Editing a minibinder against Aflv_2116

The target was the UPF0738 protein Aflv_2116 from Anoxybacillus flavithermus: MKCGKIKADIMDDGGTNMKIYVHTAEKKENGWYFLCEASLQGLQAKRHMLVDSDACAFAYILEAADAFVYVIMPKEVWGAIKEALRTNEPVFLVGNDATIELEGIHEEVAYLIENIAGNANYGEEMEQAVTAFFE

The starting design was a 92-residue minibinder: MIKLSEEEKELAEEIEKRVEEYMKENPGFKSSFRGLPPEEILKKLVFGGISKEDFKKILPPSIVDVMGEPESIWEELKKQKSEFSSDENLSQ

Backbone model:
Amino acid sequence: MKCGKIKADIMDDGGTNMKIYVHTAEKKENGWYFLCEASLQGLQAKRHMLVDSDACAFAYILEAADAFVYVIMPKEVWGAIKEALRTNEPVFLVGNDATIELEGIHEEVAYLIENIAGNANYGEEMEQAVTAFFE
Amino acid sequence: MIKLSEEEKELAEEIEKRVEEYMKENPGFKSSFRGLPPEEILKKLVFGGISKEDFKKILPPSIVDVMGEPESIWEELKKQKSEFSSDENLSQ
Repeated sequence: MKCGKIKADIMDDGGTNMKIYVHTAEKKENGWYFLCEASLQGLQAKRHMLVDSDACAFAYILEAADAFVYVIMPKEVWGAIKEALRTNEPVFLVGNDATIELEGIHEEVAYLIENIAGNANYGEEMEQAVTAFFE
Repeated sequence: MIKLSEEEKELAEEIEKRVEEYMKENPGFKSSFRGLPPEEILKKLVFGGISKEDFKKILPPSIVDVMGEPESIWEELKKQKSEFSSDENLSQ
């Protein structure tokens, strides 16, 4: 049995992470719609998030057949995120050809906001931005 | 859908168990890792601001046979974190 498969994948990061940028957030009757200009075919919500601290952005994880794709939510849409947390309304990602509910985003963002507060390991800019905006 | 080998599933479960213990000892850190492959769990930890010292304590001994030495894993994930903001944009 090959014991190095995961090792080869993590050490051979020869490609870039695939990212989708949200540029607009729109409130509709049934929730928030985050707009991007990418194909969403074959992508599934994974219920997990990362922080892109260098870009001051949250990243929601989507799963493709062979890889992860990251939905980048920069400060421009943090107002919508804050309101979605307050009202507990669903958040949908709208692409060129499909709409995906970002399931779990409320819990994941709440975790991230709490973890970032007072944590220098996230970087000073990210910590300050999150603290100022979400408090 | 990403398909996990049994070895990857077992490693992910071991990492999750150790992270759960870490969170009990560090109540200011909260997260969930269910359903993620090992590399993504560790990526979530590193992107989530875990210290190098705590990261290395979380790694199970069996990680060496699967993913390599703890220092090498840390350095690769820190590199991925620093490169993440310049990664390819699918939306354009």

Nothing here was measured; all structures and outcomes are computational predictions.

The site spanned target strands carrying Lys19, Leu50, Phe68 and Tyr70, loops carrying Asn17 and His48, and a helical flank with Glu108 and Tyr122. The binder met it mainly through its second and fifth helices, the loop before the second helix, and both ends of its chain. Each round edited the incumbent, the best binder so far.

Round 1 changed phenylalanine 47 to arginine and aspartate 87 to asparagine. For this variant, expected binding was far weaker than the incumbent's. Phe47, in the second helix, had rested against target Leu50, while Asp87 in the tail had hydrogen-bonded to the backbone of target Asn17. The variant could not be placed reliably. Putting a charge against leucine was a plausible cause, although the edits were not tested separately.

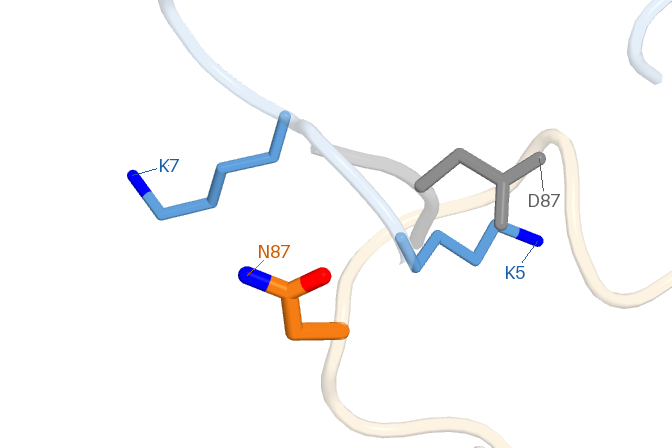
Aspartate 87 to asparagine, with the old binder laid onto the new pose, the old side chain gray, the new one orange, and target Lys5 and Lys7 blue. Here and below, any dashes link polar atoms that lie close in one sampled model; the text follows the consensus of the predictions, so the two can differ.

Round 2 changed glycine 68 to tyrosine and serine 86 to tryptophan. Judged against the incumbent, the pair diminished predicted binding. Loop residue 68 went from grazing target Lys7 to lying against it, while position 86 in the fifth helix still only brushed target Lys19. Hydrogen bonds to target Lys46 and Tyr70 disappeared elsewhere, perhaps outweighing the gains.

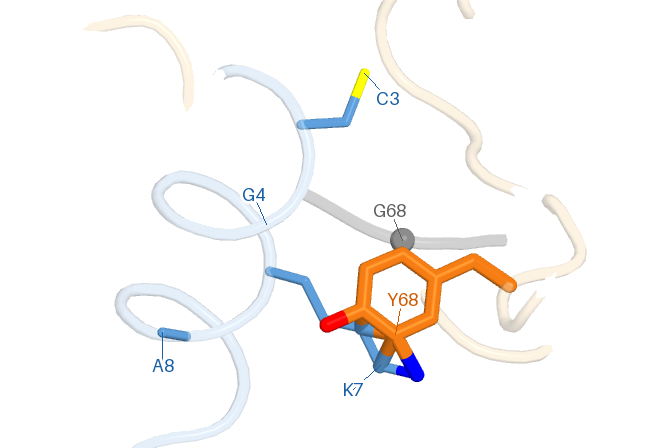
Glycine 68 to tyrosine, with target Cys3, Gly4, Lys7 and Ala8.

Round 3 changed serine 31 to valine and methionine 67 to phenylalanine. The binder was predicted to be on par with the incumbent, which stayed. Loop position 31 remained marginal to target Tyr111. In the fourth helix, Phe67 met target Ile10 and Met11 where methionine had met Ile6, apparently trading one hydrophobic contact for another.

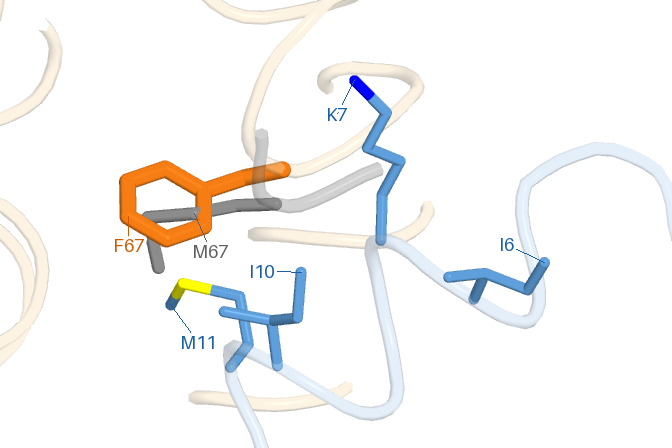
Methionine 67 to phenylalanine, with target Ile6, Ile10 and Met11.

Round 4 changed leucine 36 to tyrosine and glutamate 39 to tryptophan. Against the target, these made for a far worse predicted binder. Leu36 had nestled against target Lys46 and His48, whereas Glu39 had scarcely reached target Ile6. No dependable pose emerged, possibly because large rings crowded the junction of loop and second helix.

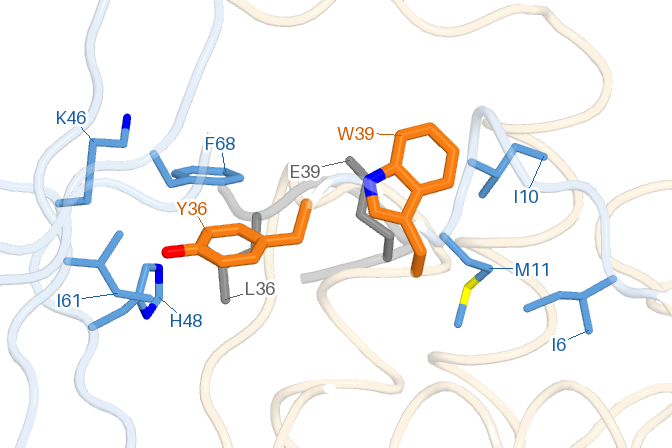
Leucine 36 to tyrosine and glutamate 39 to tryptophan, with target Ile6, Lys46, His48 and Phe68.

Round 5 changed serine 31 to valine and serine 32 to aspartate. Binding was expected to be weaker than the incumbent's. Val31 again did little. Asp32 kept the loop's backbone hydrogen bond to target His48 and added one to target Tyr111, but brought its negative charge near target Glu108. Binder Lys30 also lost its packing on that tyrosine. The contacts did not single out a cause.

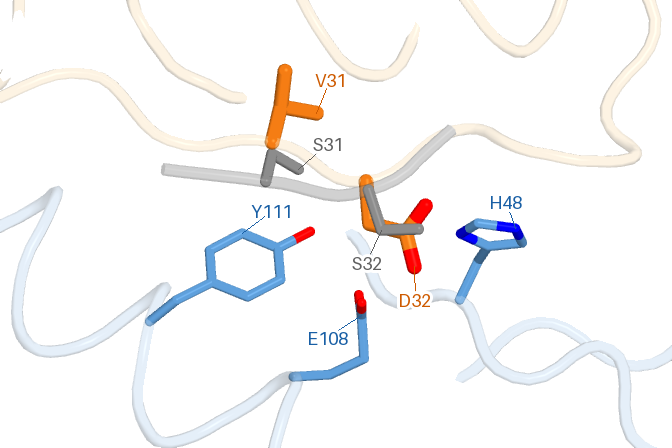
Serine 32 to aspartate and serine 31 to valine, with target His48, Glu108 and Tyr111.

Round 6 changed lysine 44 to aspartate and valine 66 to alanine. Relative to the incumbent, the edits sharply reduced computed binding, and left no trustworthy pose. Val66 had been peripheral, but Lys44 in the second helix had done three jobs on the target: a hydrogen bond to His48, packing on Leu50 and a salt bridge with Glu108. Short, negative aspartate was probably a poor substitute.

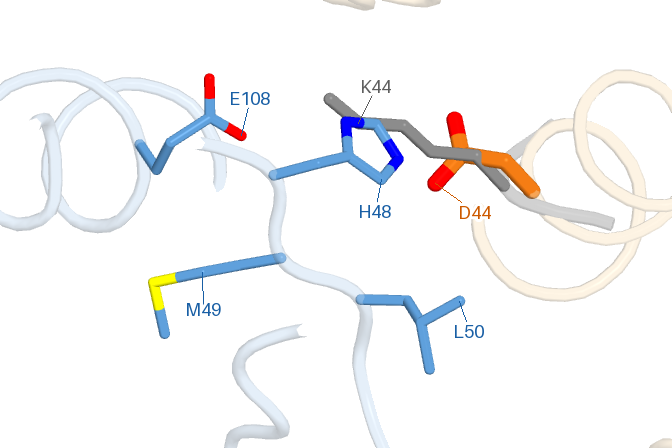
Lysine 44 to aspartate, with target His48, Leu50 and Glu108.

Round 7 changed lysine 44 to tyrosine and serine 85 to aspartate. The binder was modelled as far looser than the incumbent, and its placement was uncertain. Tyrosine, like aspartate, lacked the positive charge for target Glu108, suggesting that lysine mattered. However, Ser85 had touched target Asp54, so an acid there could also have been repelled.

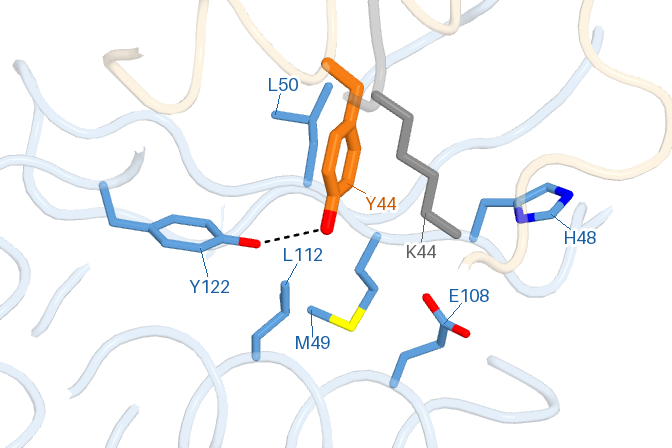
Lysine 44 to tyrosine, with target His48, Leu50, Glu108 and Tyr122.

Round 8 changed glycine 48 to serine and serine 91 to asparagine. Together they made for a better predicted binder, which became the incumbent. Ser48, ending the second helix, preserved a backbone hydrogen bond to target Tyr122. In the tail, Asn91 kept serine's contact with target Ile20 and also reached Tyr21, packing against it and hydrogen-bonding to its backbone. A better anchored tail may have helped, as may a less flexible helix end.

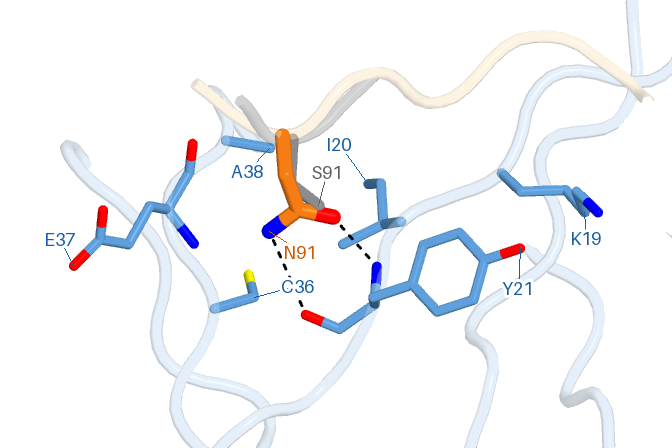
Serine 91 to asparagine, with target Lys19, Ile20 and Tyr21.

Round 9 changed isoleucine 2 to tyrosine and phenylalanine 84 to tyrosine. Expected binding was much weaker than the incumbent's. Ile2 had fitted against target Glu63, Asp66, Ala67 and Phe68, but Tyr2 hardly engaged the target. In the fifth helix, Tyr84 retained target Asn17, Lys19, Asp52 and Ile72 but lost Ala59 and Tyr70. The larger, more polar replacements may have fitted either site poorly.

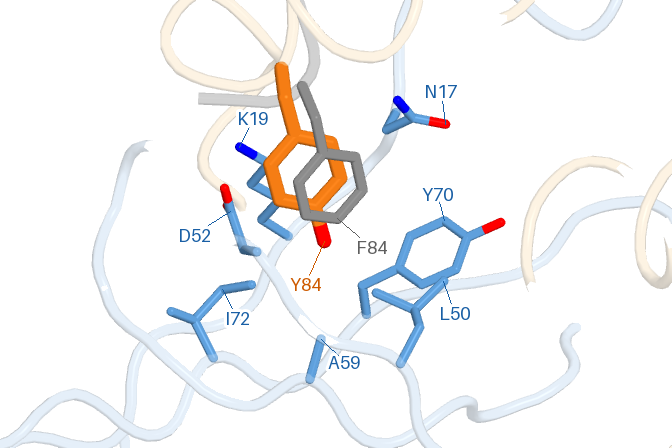
Phenylalanine 84 to tyrosine, with target Lys19, Ala59, Tyr70 and Ile72.

Round 10 changed serine 48 to isoleucine and asparagine 89 to aspartate. Compared with the incumbent, this lowered predicted binding. Ile48 kept the backbone bond to target Tyr122 and added packing on Leu112, while tail residue 89 stayed against target Tyr21. Binder Lys30 lost packing on target Glu114, but the contacts gave no clear explanation.

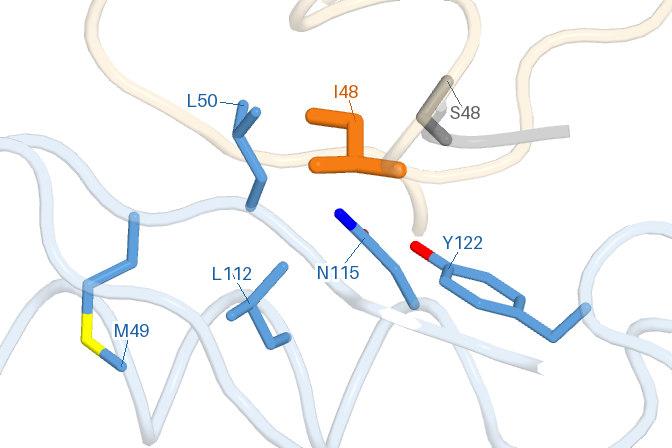
Serine 48 to isoleucine, with target Leu112, Asn115 and Tyr122.

Round 11 changed serine 32 to aspartate and aspartate 87 to glutamate. Computed affinity was about level with the incumbent's, and neither edit was kept. Asp32 again sat near target Glu108, so that pairing did not always bring a net loss. Glu87 preserved the hydrogen bonds to target Asn17 and exchanged packing on target Lys19 for backbone bonds to Lys19 and Tyr21, which may have compensated.

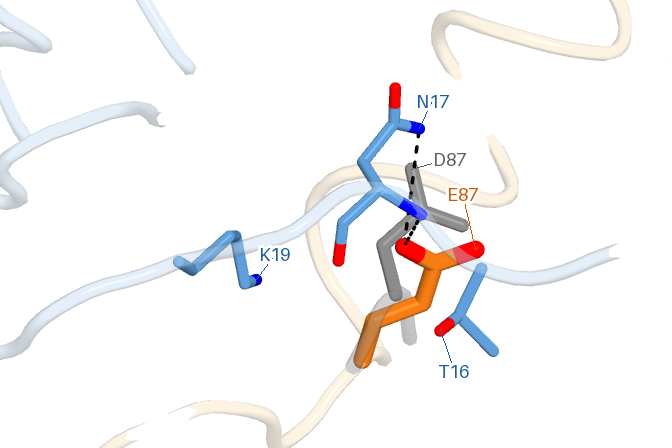
Aspartate 87 to glutamate, with target Thr16, Asn17 and Lys19.

Round 12 changed isoleucine 2 to leucine and arginine 34 to threonine. These made for an essentially unchanged predicted binder, so the incumbent remained. Leu2 held most of isoleucine's contacts, losing target Ala67. Loop residue 34 bonded to target His48 through its backbone both before and after, which probably made its side chain replaceable.

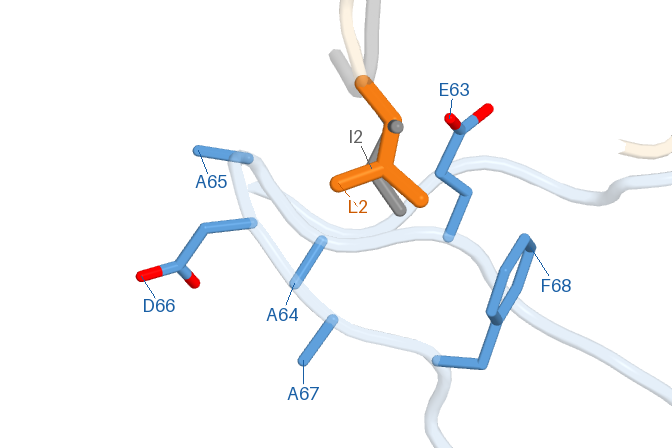
Isoleucine 2 to leucine, with target Glu63, Asp66, Ala67 and Phe68.

Round 13 changed glycine 68 to tryptophan and asparagine 91 to valine. Binding was expected to be stronger than the incumbent's, and both edits went forward. Trp68 lay against target Lys7 and Met11, where glycine had offered almost nothing. Val91 left target Tyr21 to sit among target Met18, Ile20, Ala38 and Val69, pairing its backbone with that of Lys19. Valine is nonpolar and favors extended backbones, which plausibly suited this hydrophobic patch beside a strand.

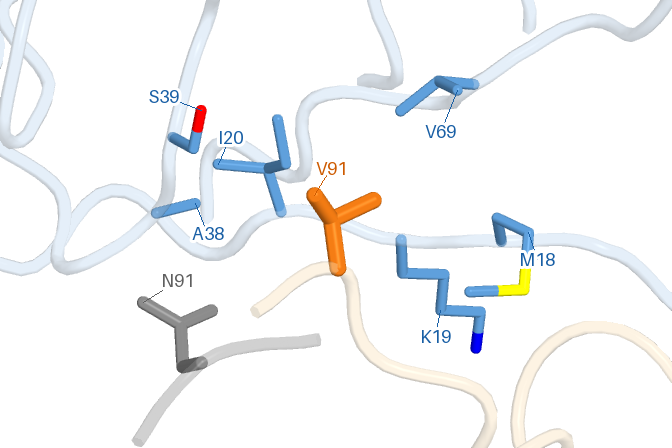
Asparagine 91 to valine, with the old binder laid onto the new pose, beside target Met18, Ile20, Ala38 and Val69.

Round 14 changed tryptophan 68 to glycine and glutamine 80 to glutamate. Judged against the incumbent, the pair slightly improved modelled binding and was adopted. Gly68 made no lasting contact, suggesting that the tryptophan had been dispensable. In the fifth helix, Glu80 hydrogen-bonded to target Asn17, whereas glutamine had bonded to the backbone of target Ile10 and touched Asp13 and Gly14. A carboxylate may have been a good acceptor for the asparagine's amide.

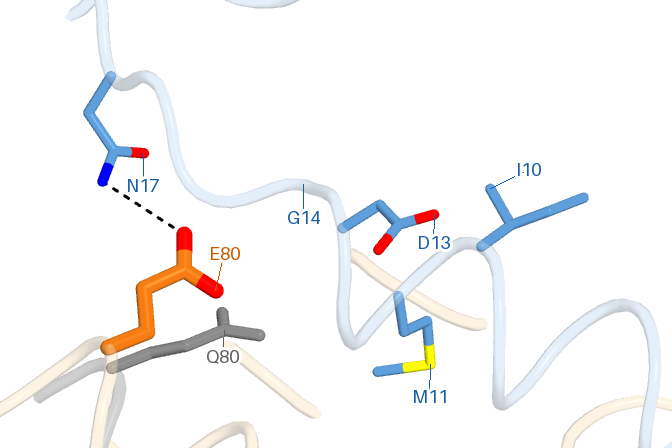
Glutamine 80 to glutamate, with target Ile10, Asp13, Gly14 and Asn17.

Round 15 changed isoleucine 2 to lysine and phenylalanine 84 to arginine. The binder was predicted to be far looser than the incumbent, with no credible pose. Ile2 had covered target Phe68, and Phe84 had lain against target Tyr70 and Ile72. As in round 9, polar replacements seemed ill suited, but the two positions again changed together and could not be judged apart.

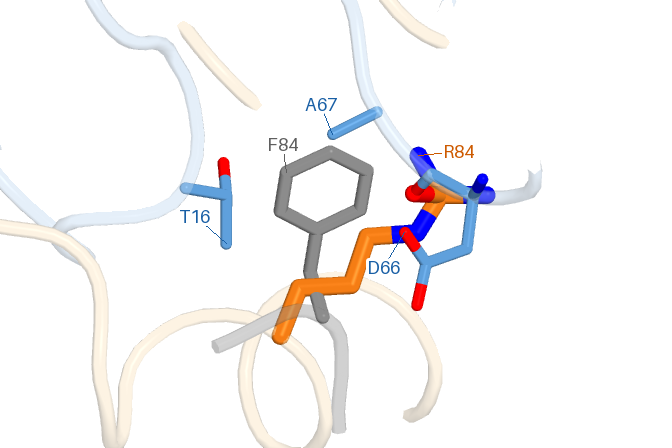
Phenylalanine 84 to arginine, with the old binder laid onto the new pose, beside target Thr16, Asp66 and Ala67.

Round 16 changed valine 66 to lysine and glutamate 76 to leucine. Against the target, they made for much the same predicted binder and were not kept. Lys66, in the fourth helix, turned a glancing contact with target Lys7 into a bond between backbones. Leu76, in the fifth, touched target Met11 as glutamate had. Binder Glu80 lost its bond to target Asn17, so gains and losses may have cancelled.

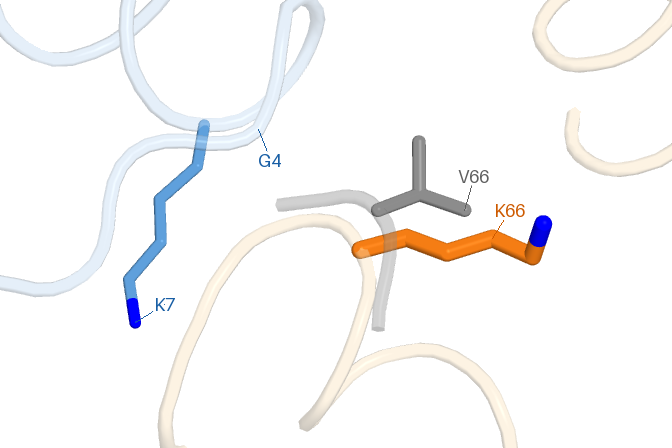
Valine 66 to lysine, with target Gly4 and Lys7.

The best design was that of round 14, predicted to bind far better than the start. It carried glycine 48 to serine, glutamine 80 to glutamate and serine 91 to valine: MIKLSEEEKELAEEIEKRVEEYMKENPGFKSSFRGLPPEEILKKLVFSGISKEDFKKILPPSIVDVMGEPESIWEELKKEKSEFSSDENLVQ

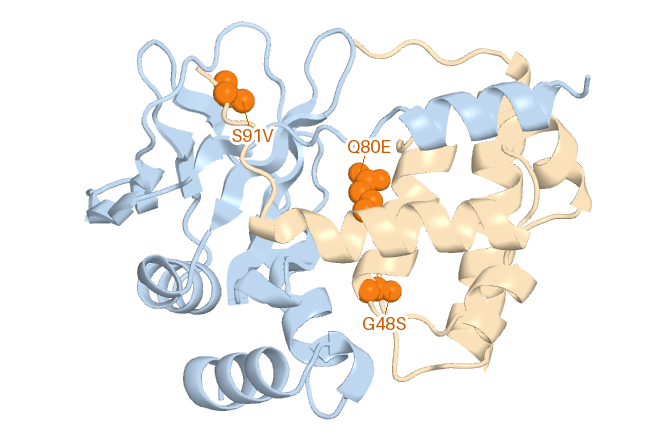
The final complex, with the target pale blue, the binder pale orange and the side chains that differ from the start as orange spheres.

For this target, the predictions favored a long, positive Lys44 facing target His48 and Glu108, and a nonpolar Phe47 on target Leu50. They favored isoleucine or leucine at binder position 2 beside target Phe68, and Phe84 against target Tyr70 and Ile72. The improved design added a small Ser48, a hydrogen-bond acceptor at 80 for target Asn17, and a compact hydrophobic residue at 91 for the patch around target Ile20 and Val69. Because edits came in pairs, each preference remained an inference. The predictions argued against removing the charge at 44, putting charged or polar groups on the hydrophobic anchors, and placing large rings at 36 and 39 together.